The most distinctive residue of this site is a proline, set in a loop of the target and surrounded by side chains from both helices of the binder. The target is a phage-associated protein from Pseudomonadota, possibly a single domain of it, and the binder is a 74-residue minibinder. All structures and binding effects here are computed rather than measured, and they may be mistaken.

Target: MNRYAMRFAVIRFMPYVQTREFANIGIIITHPQSGCFDFKIEHRYSRLSRFFRRFDPPAYKAATRAFEKELQRIRNLAAHSAPDQIRAMPDHLTRPREALIMAAQPGVTLAPDRGQELNRLFDYFVARSFAKNQPEAELTRQIQAMLKPLQTAYPFKESTIGDPSGFHASIPLVQKAENGEIRKIIKPIYFGRKDPADIYYKSDKRIAGIKRLRRGGYIDRSEILFAYEPPERPDKAQEKALLDVSGDLEEQGIQLADNRSEGKIIRNFACG

Starting binder: GLTEEDKEEFDEKYEDYLKSMDDKFDRLEELLEEGKEDSEEKAEDVLDDPMDEQIDMSEIRQDYLVKMYESKHN

Predicted structure:
């Protein structure tokens, strides 16, 4: 079995340094013995725009282009460099600097296939980083998978509901009848953050949105369920918050179901 | 604030980390050249250590970036 020792670094997008929020968007890799310096950058930003509330597409495009140009120059340099110079190249790029995009997390990997290692690391660090940092999008995908084998009267799809020129909301799981009537809404909610106040704020915000859509007449007869992901090990404050918001939702005629343990409730809701 | 002492402390830690990565890389190459049956198990053991160090260094690096930002914008 042929394996290859390789050096790598992760490319990060970090628009808000003080919040420590970032997304992995790429990989730099070297195989010094063969003169290889290569990289892969995610130029699409649909996931980033959902994760970072004040995402700036032109700034992202400009920053990725500039960083890619730097990497292209280094790749050309590597073609004429000694192995010990090449193996140090990712390390130099990972030095801290104030920038929207930077290399970080220099490391070593053992590659079973030199030609595929860049893609393997990219899938590991970049694809998983987005899933880890967008739990409500992941929850939506889990619910969609739960619903797929079911024979629902109509499919659940993403839909924008409300006044196009006023209040409207994009809801990921909406069942519309053939005549356009909104029958059922499933709204995923991630409650797994450490601060119990987050549970209250997220619930309040979603209730307020439902109330506005009801006042507009868009969902008066719609059945609504919130499917939530709880904290992995909830403390007493988080448990109290979940109980309190469960009561708030019941008062609004909104069903609440734990996605981990109450899948039957979600499936029955979708089919009923 | 980011002080010269902060910069020197970070540089020392970061250079130690980079040297650790160099040492692990060299150890991996050595094991792969030997080609013994247990060399793959030993190589995988070398890799387990880098992940813990990467997590620790990532946090130290992030703390440094926050100090750098605050010194320029506060």
């Amino acid at each position: 079995m042929n394996r290859y020792a390789m050096r790598f670094a992760v490319i990060r997008f970090m628009p808000y340094v003080q919040t420590r929020e970032f997304a992995n968007i790429g990989i730099i890799i070297t195989h010094p013995q063969s003169g290889c310096f290569d990289f892969k950058i995610e130029h699409r930003y649909s996931r980033l725009s959902r994760f970072f509330r004040r995402f700036d597409p032109p700034a992202y495009k400009a920053a990725t282009r500039a960083f890619e140009k730097e990497l292209q120059r280094i790749r050309n340099l590597a073609a004429h460099s000694a192995p010990d110079q090449i193996r140090a190249m990712p390390d130099h790029l990972t030095r801290p600097r104030e920038a929207l995009i930077m290399a970080a997390q220099p490391g070593v990997t053992l590659a079973p296939d030199r030609g595929q290692e860049l893609n393997r690391l990219f899938d590991y660090f970049v694809a998983r980083s987005f899933a880890k940092n967008q739990p409500e999008a992941e929850l939506t995908r889990q619910i969609q998978a739960m619903l797929k084998p079911l024979q629902t009267a109509y499919p659940f799809k993403e839909s924008t509901i409300g006044d196009p020129s006023g209040f409207h909301a994009s809801i990921p799981l909406v069942q519309k009848a053939e005549n356009g009537e909104i029958r059922k809404i499933i709204k995923p909610i991630y409650f797994g953050r450490k601060d119990p106040a987050d549970i209250y704020y997220k619930s309040d915000k979603r209730i307020a949105g439902i109330k506005r859509l009801r006042r507009g007449g868009y969902i008066d007869r719609s059945e609504i369920l919130f499917a939530y992901e709880p904290p992995e090990r909830p403390d007493k404050a988080q448990e109290k918050a979940l109980l309190d918001v469960s009561g708030d939702l019941e008062e609004q005629g909104i069903q609440l179901a734990d996605n981990r343990s109450e899948g039957k409730i979600i499936r029955n809701f979708a089919c009923g | 604030g980011l002080t010269e002492e902060d910069k020197e402390e970070f540089d020392e830690k970061y250079e130690d980390y980079l040297k650790s990565m160099d040492d692990k890389f060299d150890r991996l190459e050595e094991l792969l050249e030997e080609g013994k049956e247990d060399s793959e198990e030993k190589a995988e053991d070398v890799l387990d250590d880098p992940m813990d160090e990467q997590i620790d260094m990532s946090e130290i690096r992030q703390d440094y970036l926050v100090k750098m930002y605050e010194s320029k914008h506060n």

That proline is the target's Pro96. Every substitution below is in the binder, and the residues it contacts belong to the target.

## Round 1: positions 54, 62 and 63

Gln54 goes to Ser, and Gln62 and Asp63 both go to Tyr. Gln54 touches Gln105 and hydrogen-bonds to the Pro106 backbone, Gln62 lies against Met14 and Arg20 while bonding to the Val17 backbone, and Asp63 pairs with Arg20. Evaluated together, the substitutions are predicted to hurt binding. Tyr62 finds the backbones of Val17 and Gln18, but Ser54 and Tyr63 hold no lasting contact, which may outweigh that gain.

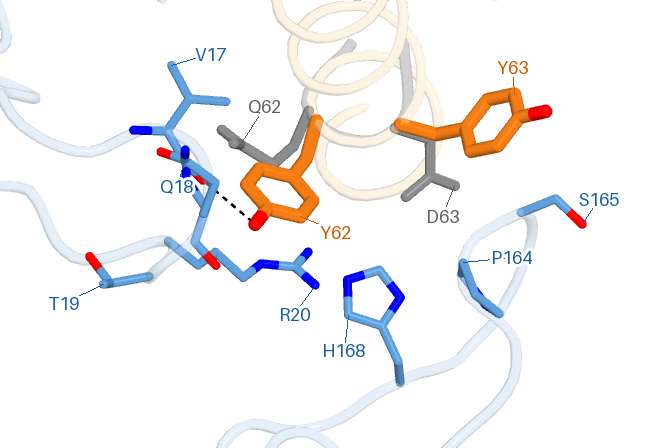
Gln62 to Tyr and Asp63 to Tyr near Val17, Gln18 and Arg20, with old side chains gray, new ones orange and target residues blue. In every panel, a dashed line is a polar contact in that particular model; the text follows the consensus of the predictions, so the two can differ.

## Round 2: positions 25, 62 and 63

Again from the starting design, Phe25 goes to Ile, Gln62 to Glu and Asp63 to His. Phe25 covers a patch formed by Ala5, Met6, Arg7, Pro32, Arg87 and Val108. This variant is predicted to bind the target less well. Ile25 falls short of Pro32 and Arg87, and His63 only grazes Arg20. A new salt bridge from Glu62 to Arg12 apparently cannot compensate.

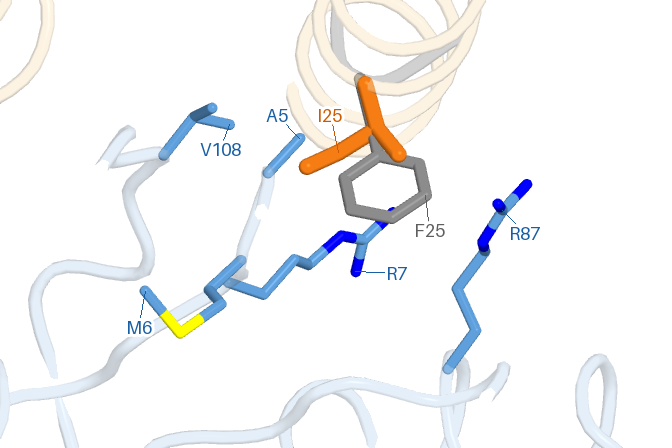
Phe25 to Ile beside Ala5, Met6, Arg7, Arg87 and Val108.

## Round 3: position 26

Asp26, which forms a salt bridge with Arg87, goes to Glu. My guess from the prediction is that this leaves binding unchanged. Glu26 makes the same bridge, so the flexible arginine seems to accommodate either length of acid. Asp26 stays.

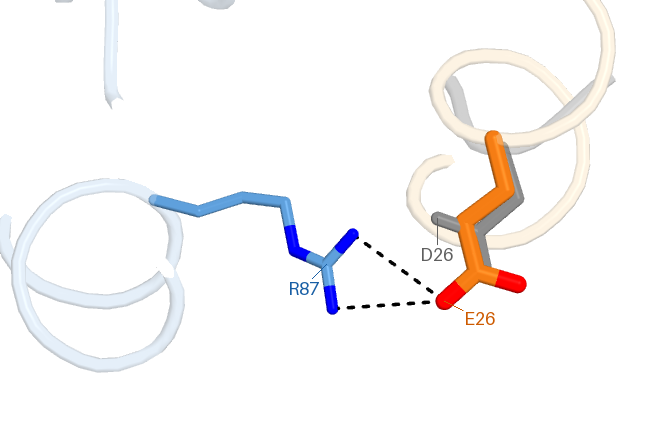
Asp26 to Glu next to Arg87.

## Round 4: positions 25, 54 and 61

Phe25 goes to Trp, Gln54 to His and Arg61 to Ala. The first two have the contacts already described, while Arg61 lies along Pro96 and Ala104 and hydrogen-bonds to the backbones of Thr94 and Ala103. With these substitutions, predicted binding comes out weaker than for the starting design. Trp25 loses Val108, His54 finds no stable partner, and Ala61 scarcely reaches Pro96. Shortening position 61 looks costly, though I cannot separate the effects.

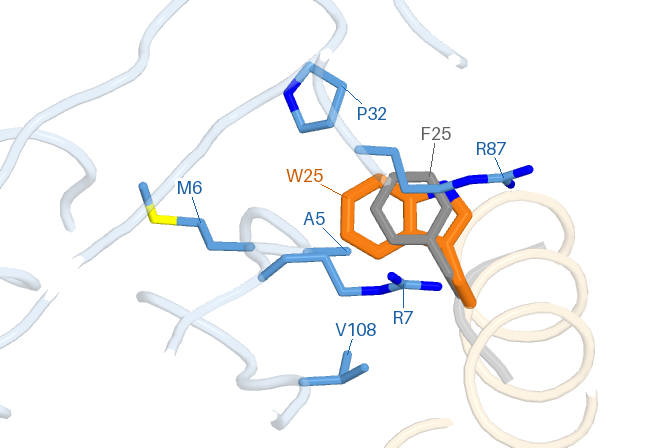
Phe25 to Trp among Ala5, Met6, Arg7, Pro32, Arg87 and Val108.

## Round 5: positions 51 and 62

Met51, which only brushes Tyr124, goes to Phe, and Gln62, beside Met14, Val17 and Arg20, goes to Met. On evaluation, the pair is predicted to help binding, and it becomes the best design so far. Met62 gives up the backbone hydrogen bond but nestles against Met14, Arg20 and Phe22, while Phe51 has no consistent contact. A flexible nonpolar chain plausibly suits that greasy corner, although neither substitution is tested alone.

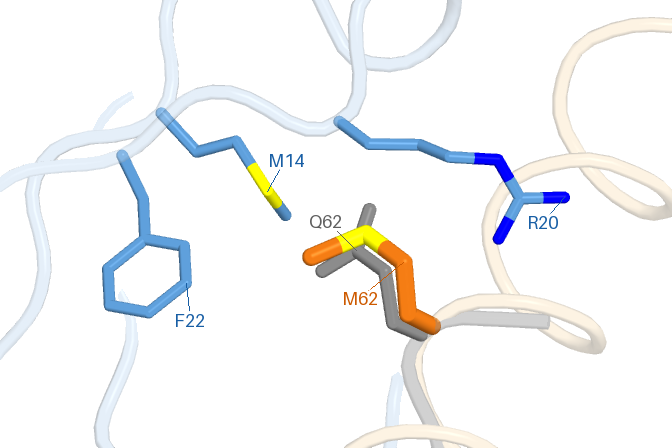
Gln62 to Met with Met14, Arg20 and Phe22.

## Round 6: position 65

Leu65, resting against Met14 and Pro96, goes to Asn. The Asn65 variant is predicted to bind far worse. It makes only glancing contact with Val17, Pro96 and Met102, and the binder's Met68 also loses Pro96. The likely reason is that a short polar amide neither fills this hydrophobic space nor finds hydrogen bonds to replace those it made with water.

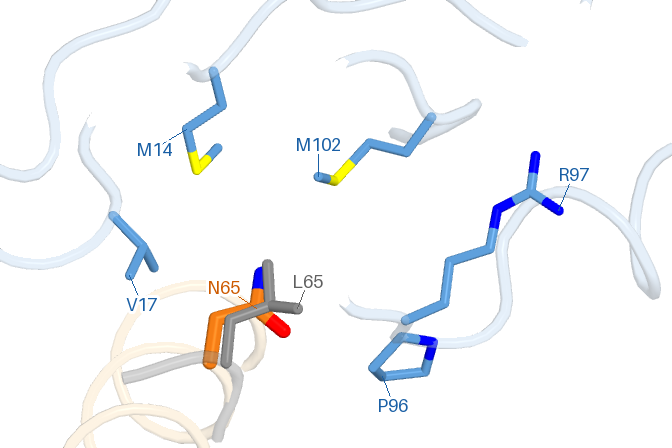
Leu65 to Asn amid Met14, Val17, Pro96, Arg97 and Met102.

## Round 7: position 58

Ser58, hydrogen-bonded to Arg12, goes to Asp. Going by the model, my guess is that this strengthens binding, and it is carried forward. Asp58 forms a salt bridge with Arg12 and also touches Gln105. A carboxylate is presumably a better partner for that positive charge than a neutral hydroxyl.

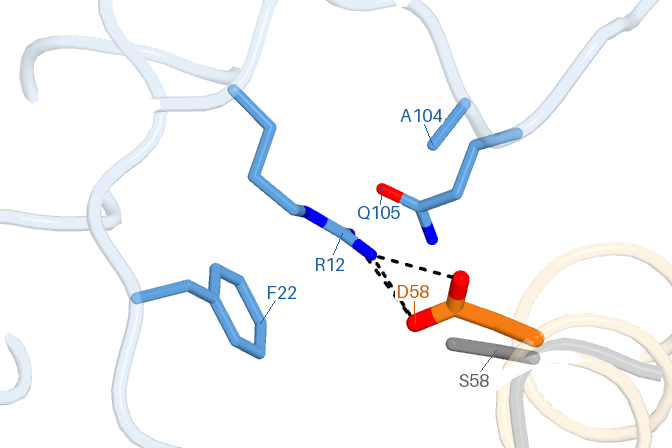
Ser58 to Asp near Arg12, Phe22, Ala104 and Gln105.

## Round 8: position 32

Leu32, in contact with Arg3, Tyr4, Ala5 and Leu110, goes to Met. With Met32, computed binding comes out about equal to the best design so far, so Leu stays. Methionine keeps only Arg3 and Leu110, and the binder's Glu44 loses its bridge to Arg3, while its Leu28 gains Leu110. This end of the interface seems to tolerate some rearrangement.

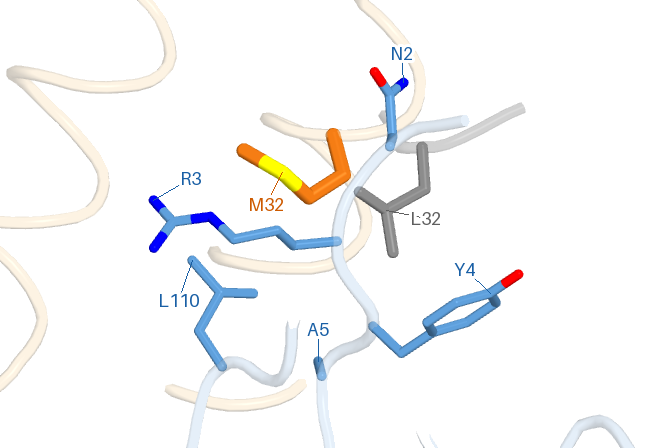
Leu32 to Met beside Arg3, Tyr4, Ala5 and Leu110.

## Round 9: positions 33 and 61

Glu33, which has no regular partner, goes to Arg, and Arg61 goes to Asp. Arg61 has its backbone bonds and its contacts with Pro96 and Ala104, but sits near the like charge of Arg12. When binding is evaluated, the pair is predicted to hurt it. Arg33 also finds no partner, and Asp61 retains only Pro96. Removing the repulsion apparently does not repay the lost reach.

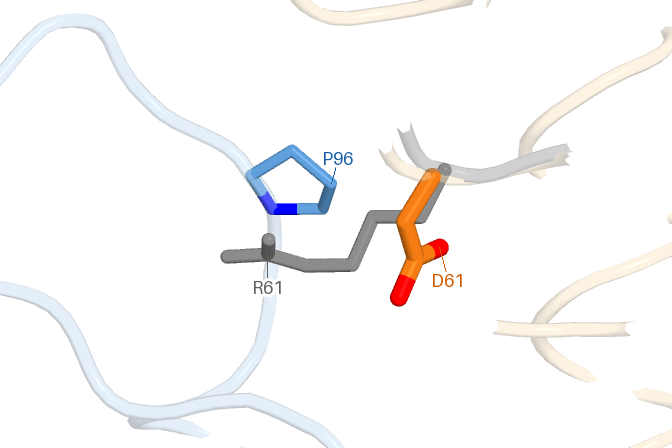
Arg61 to Asp beside Pro96.

## Round 10: positions 14, 54 and 61

Tyr14 goes to Trp, Gln54 to Leu and Arg61 to Tyr. Tyr14 hydrogen-bonds to Thr94 and touches Arg95, Gln54 now bonds to the Gln105 backbone beside Pro106 and Gly107, and Arg61 still runs along the Pro96 loop. This variant is predicted to bind the target better, and all three substitutions are kept.

Trp14 lies against Thr94 and Pro106, and Leu54 reaches Phe8, Gln105 and Phe125. Tyr61 preserves the Thr94 backbone bond and covers Pro96, Met102 and Ala104 without bringing a positive charge near Arg12. Burying more nonpolar surface may be what pays, even though the binder's Glu15 and Asp22 lose their bridges to Arg95 and Arg7, respectively. The credit belongs to the set.

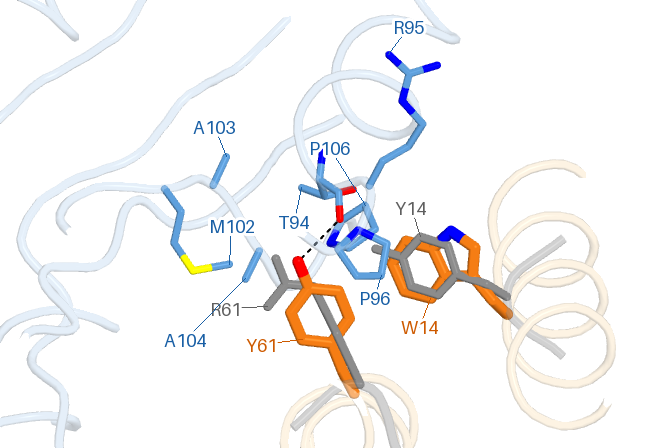
Arg61 to Tyr and Tyr14 to Trp around Thr94, Pro96, Met102, Ala104 and Pro106.

## Round 11: position 25

Phe25, still covering its patch around Ala5 and Arg7, goes to Tyr. My reading of the prediction is that this leaves binding unchanged, and Phe stays. Tyr25 keeps the same neighbours apart from Val108, and its hydroxyl gains no hydrogen bond, so the ring probably does the work.

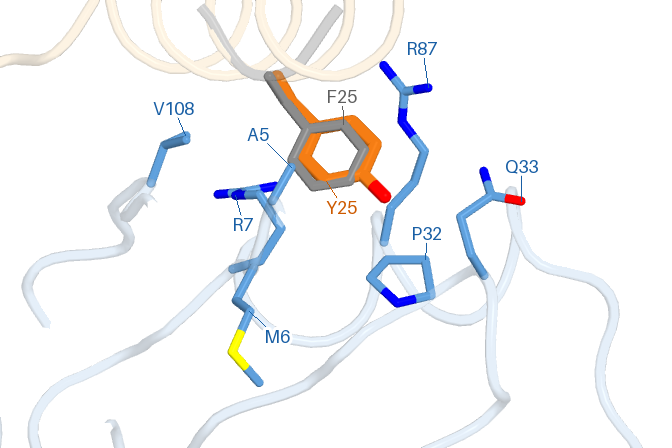
Phe25 to Tyr among Ala5, Met6, Arg7, Pro32, Arg87 and Val108.

## Round 12: positions 22, 32 and 50

Asp22 goes to Ser, Leu32 to Met and Pro50 to Ser. Asp22 now holds Arg87 by a salt bridge and a backbone hydrogen bond, Leu32 spans Arg3 to Ala5 and Leu110, and the Pro50 backbone bonds to Tyr124. With these substitutions, modelled binding comes out stronger, giving a new best design so far.

Ser22 hydrogen-bonds to Arg87 through both side chain and backbone, Met32 keeps Arg3 and Leu110, and Ser50 just skims Val108. These contacts do not explain the gain. Met32 alone was predicted to be neutral earlier, which points tentatively to the serines; replacing a proline might relax the second helix.

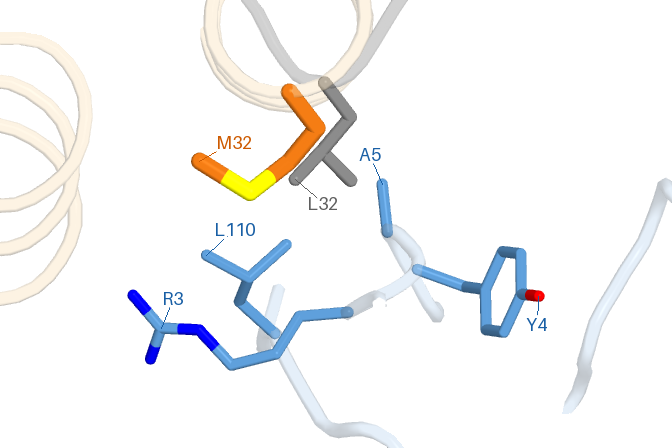
Leu32 to Met near Arg3, Tyr4, Ala5 and Leu110.

## Round 13: position 52

Asp52, which has no persistent contact with the target, goes to Asn. The evaluation predicts that this neither helps nor hurts binding, and Asp stays. Asn52 is equally unengaged, so the charge here seems to matter little.

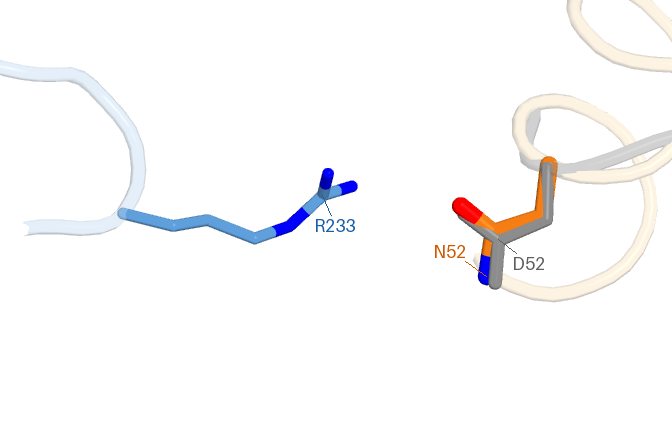
Asp52 to Asn, shown with Arg233.

## Round 14: positions 28, 66 and 69

Leu28 goes to Val, Val66 to Gln and Tyr69 to Trp. Leu28 touches Val108 and Leu110, Val66 sits loosely by Val17, Gln18 and Arg20, and Tyr69 meets Val17, Gln18 and Glu98. This variant is expected to bind about equally well and is not kept. Gln66 adds hydrogen bonds to Arg20 and the Gln18 backbone, but Val28 loses Val108 and Trp69 loses Glu98, so gains and losses may cancel.

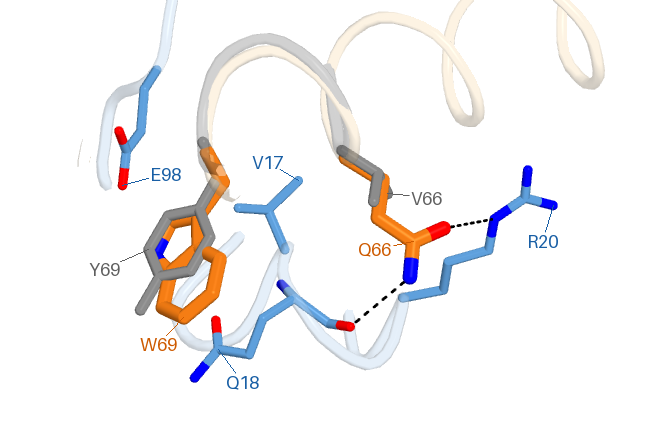
Tyr69 to Trp and Val66 to Gln near Val17, Gln18, Arg20 and Glu98.

## Round 15: positions 25, 40 and 54

Phe25 goes to Pro, Glu40 to Ala and Leu54 to Met. Phe25 covers its usual patch, Glu40 pairs with Arg3, and Leu54 contacts Phe8, Gln105 and Phe125. My guess, following the model, is that the set weakens binding. Met54 keeps the same partners, but Ala40 drops the salt bridge and Pro25 retains only Arg7 and Val108. Proline may also distort the first helix, which would fit the binder's Ser22 losing Arg87.

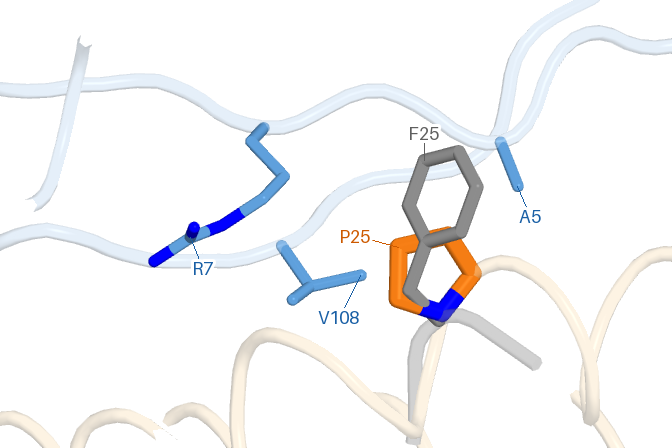
Phe25 to Pro beside Ala5, Arg7 and Val108.

## Round 16: positions 25 and 61

Phe25, on that same patch, goes to His. Tyr61, bonded to the Thr94 backbone and covering Pro96, Met102 and Ala104, returns to Arg. With this pair, predicted binding comes out about equal to the best design so far, which stands. His25 loses Pro32 but bonds to the Ala5 backbone, while Arg61 regains the Ala103 backbone bond along with its closeness to Arg12. Either both are tolerated or their effects offset, so Tyr61 alone need not explain the gain in round 10.

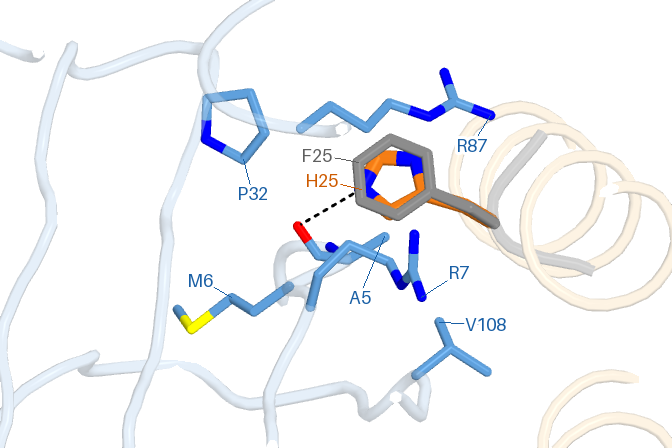
Phe25 to His among Ala5, Met6, Arg7, Pro32, Arg87 and Val108.

## What the target wants

The best design overall comes from round 12 and carries Trp14, Ser22, Met32, Ser50, Phe51, Leu54, Asp58, Tyr61 and Met62. It is predicted to bind far better than the start, with a confidently modelled interface.

Final binder: GLTEEDKEEFDEKWEDYLKSMSDKFDRLEELMEEGKEDSEEKAEDVLDDSFDELIDMDEIYMDYLVKMYESKHN

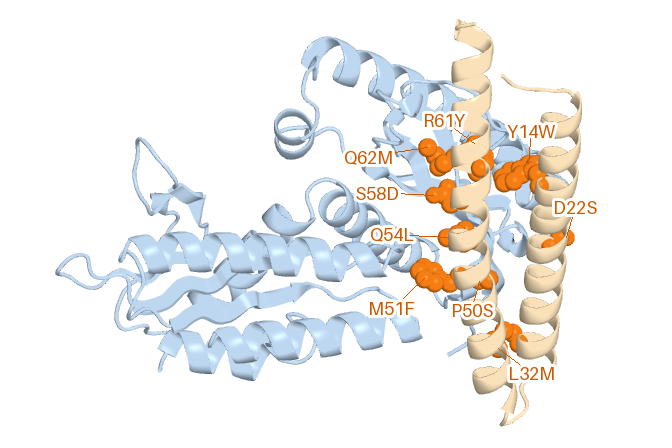
The whole final complex, with the target pale blue, the binder pale orange and side chains that differ from the start as orange spheres.

The predictions favor a hydrophobic collar around the target's Pro96, made by the binder's Phe10, Tyr61, Tyr64, Leu65 and Met68. Leu65 has the clearest support, and position 61 seems to need a long side chain, Tyr or Arg, that reaches the Thr94 backbone. They also favor an acid at binder position 58, facing the target's Arg12, and a flat ring at 25, where Phe, Tyr and probably His serve. Nonpolar side chains at binder positions 14, 54 and 62 belong to the better-predicted designs, though only ever tested in combination. The binder's Asp26, Glu40, Glu44 and Asp63 pair with the target's Arg87, Arg3 and Arg20, and Glu is predicted to do as well as Asp at 26.

Above all, the predictions argue against a small polar residue like Asn at 65. On the weaker evidence of combined substitutions, they also disfavor short side chains at 61, Ile, Pro or the bulkier Trp at 25, and giving up the acid at 40 or 63.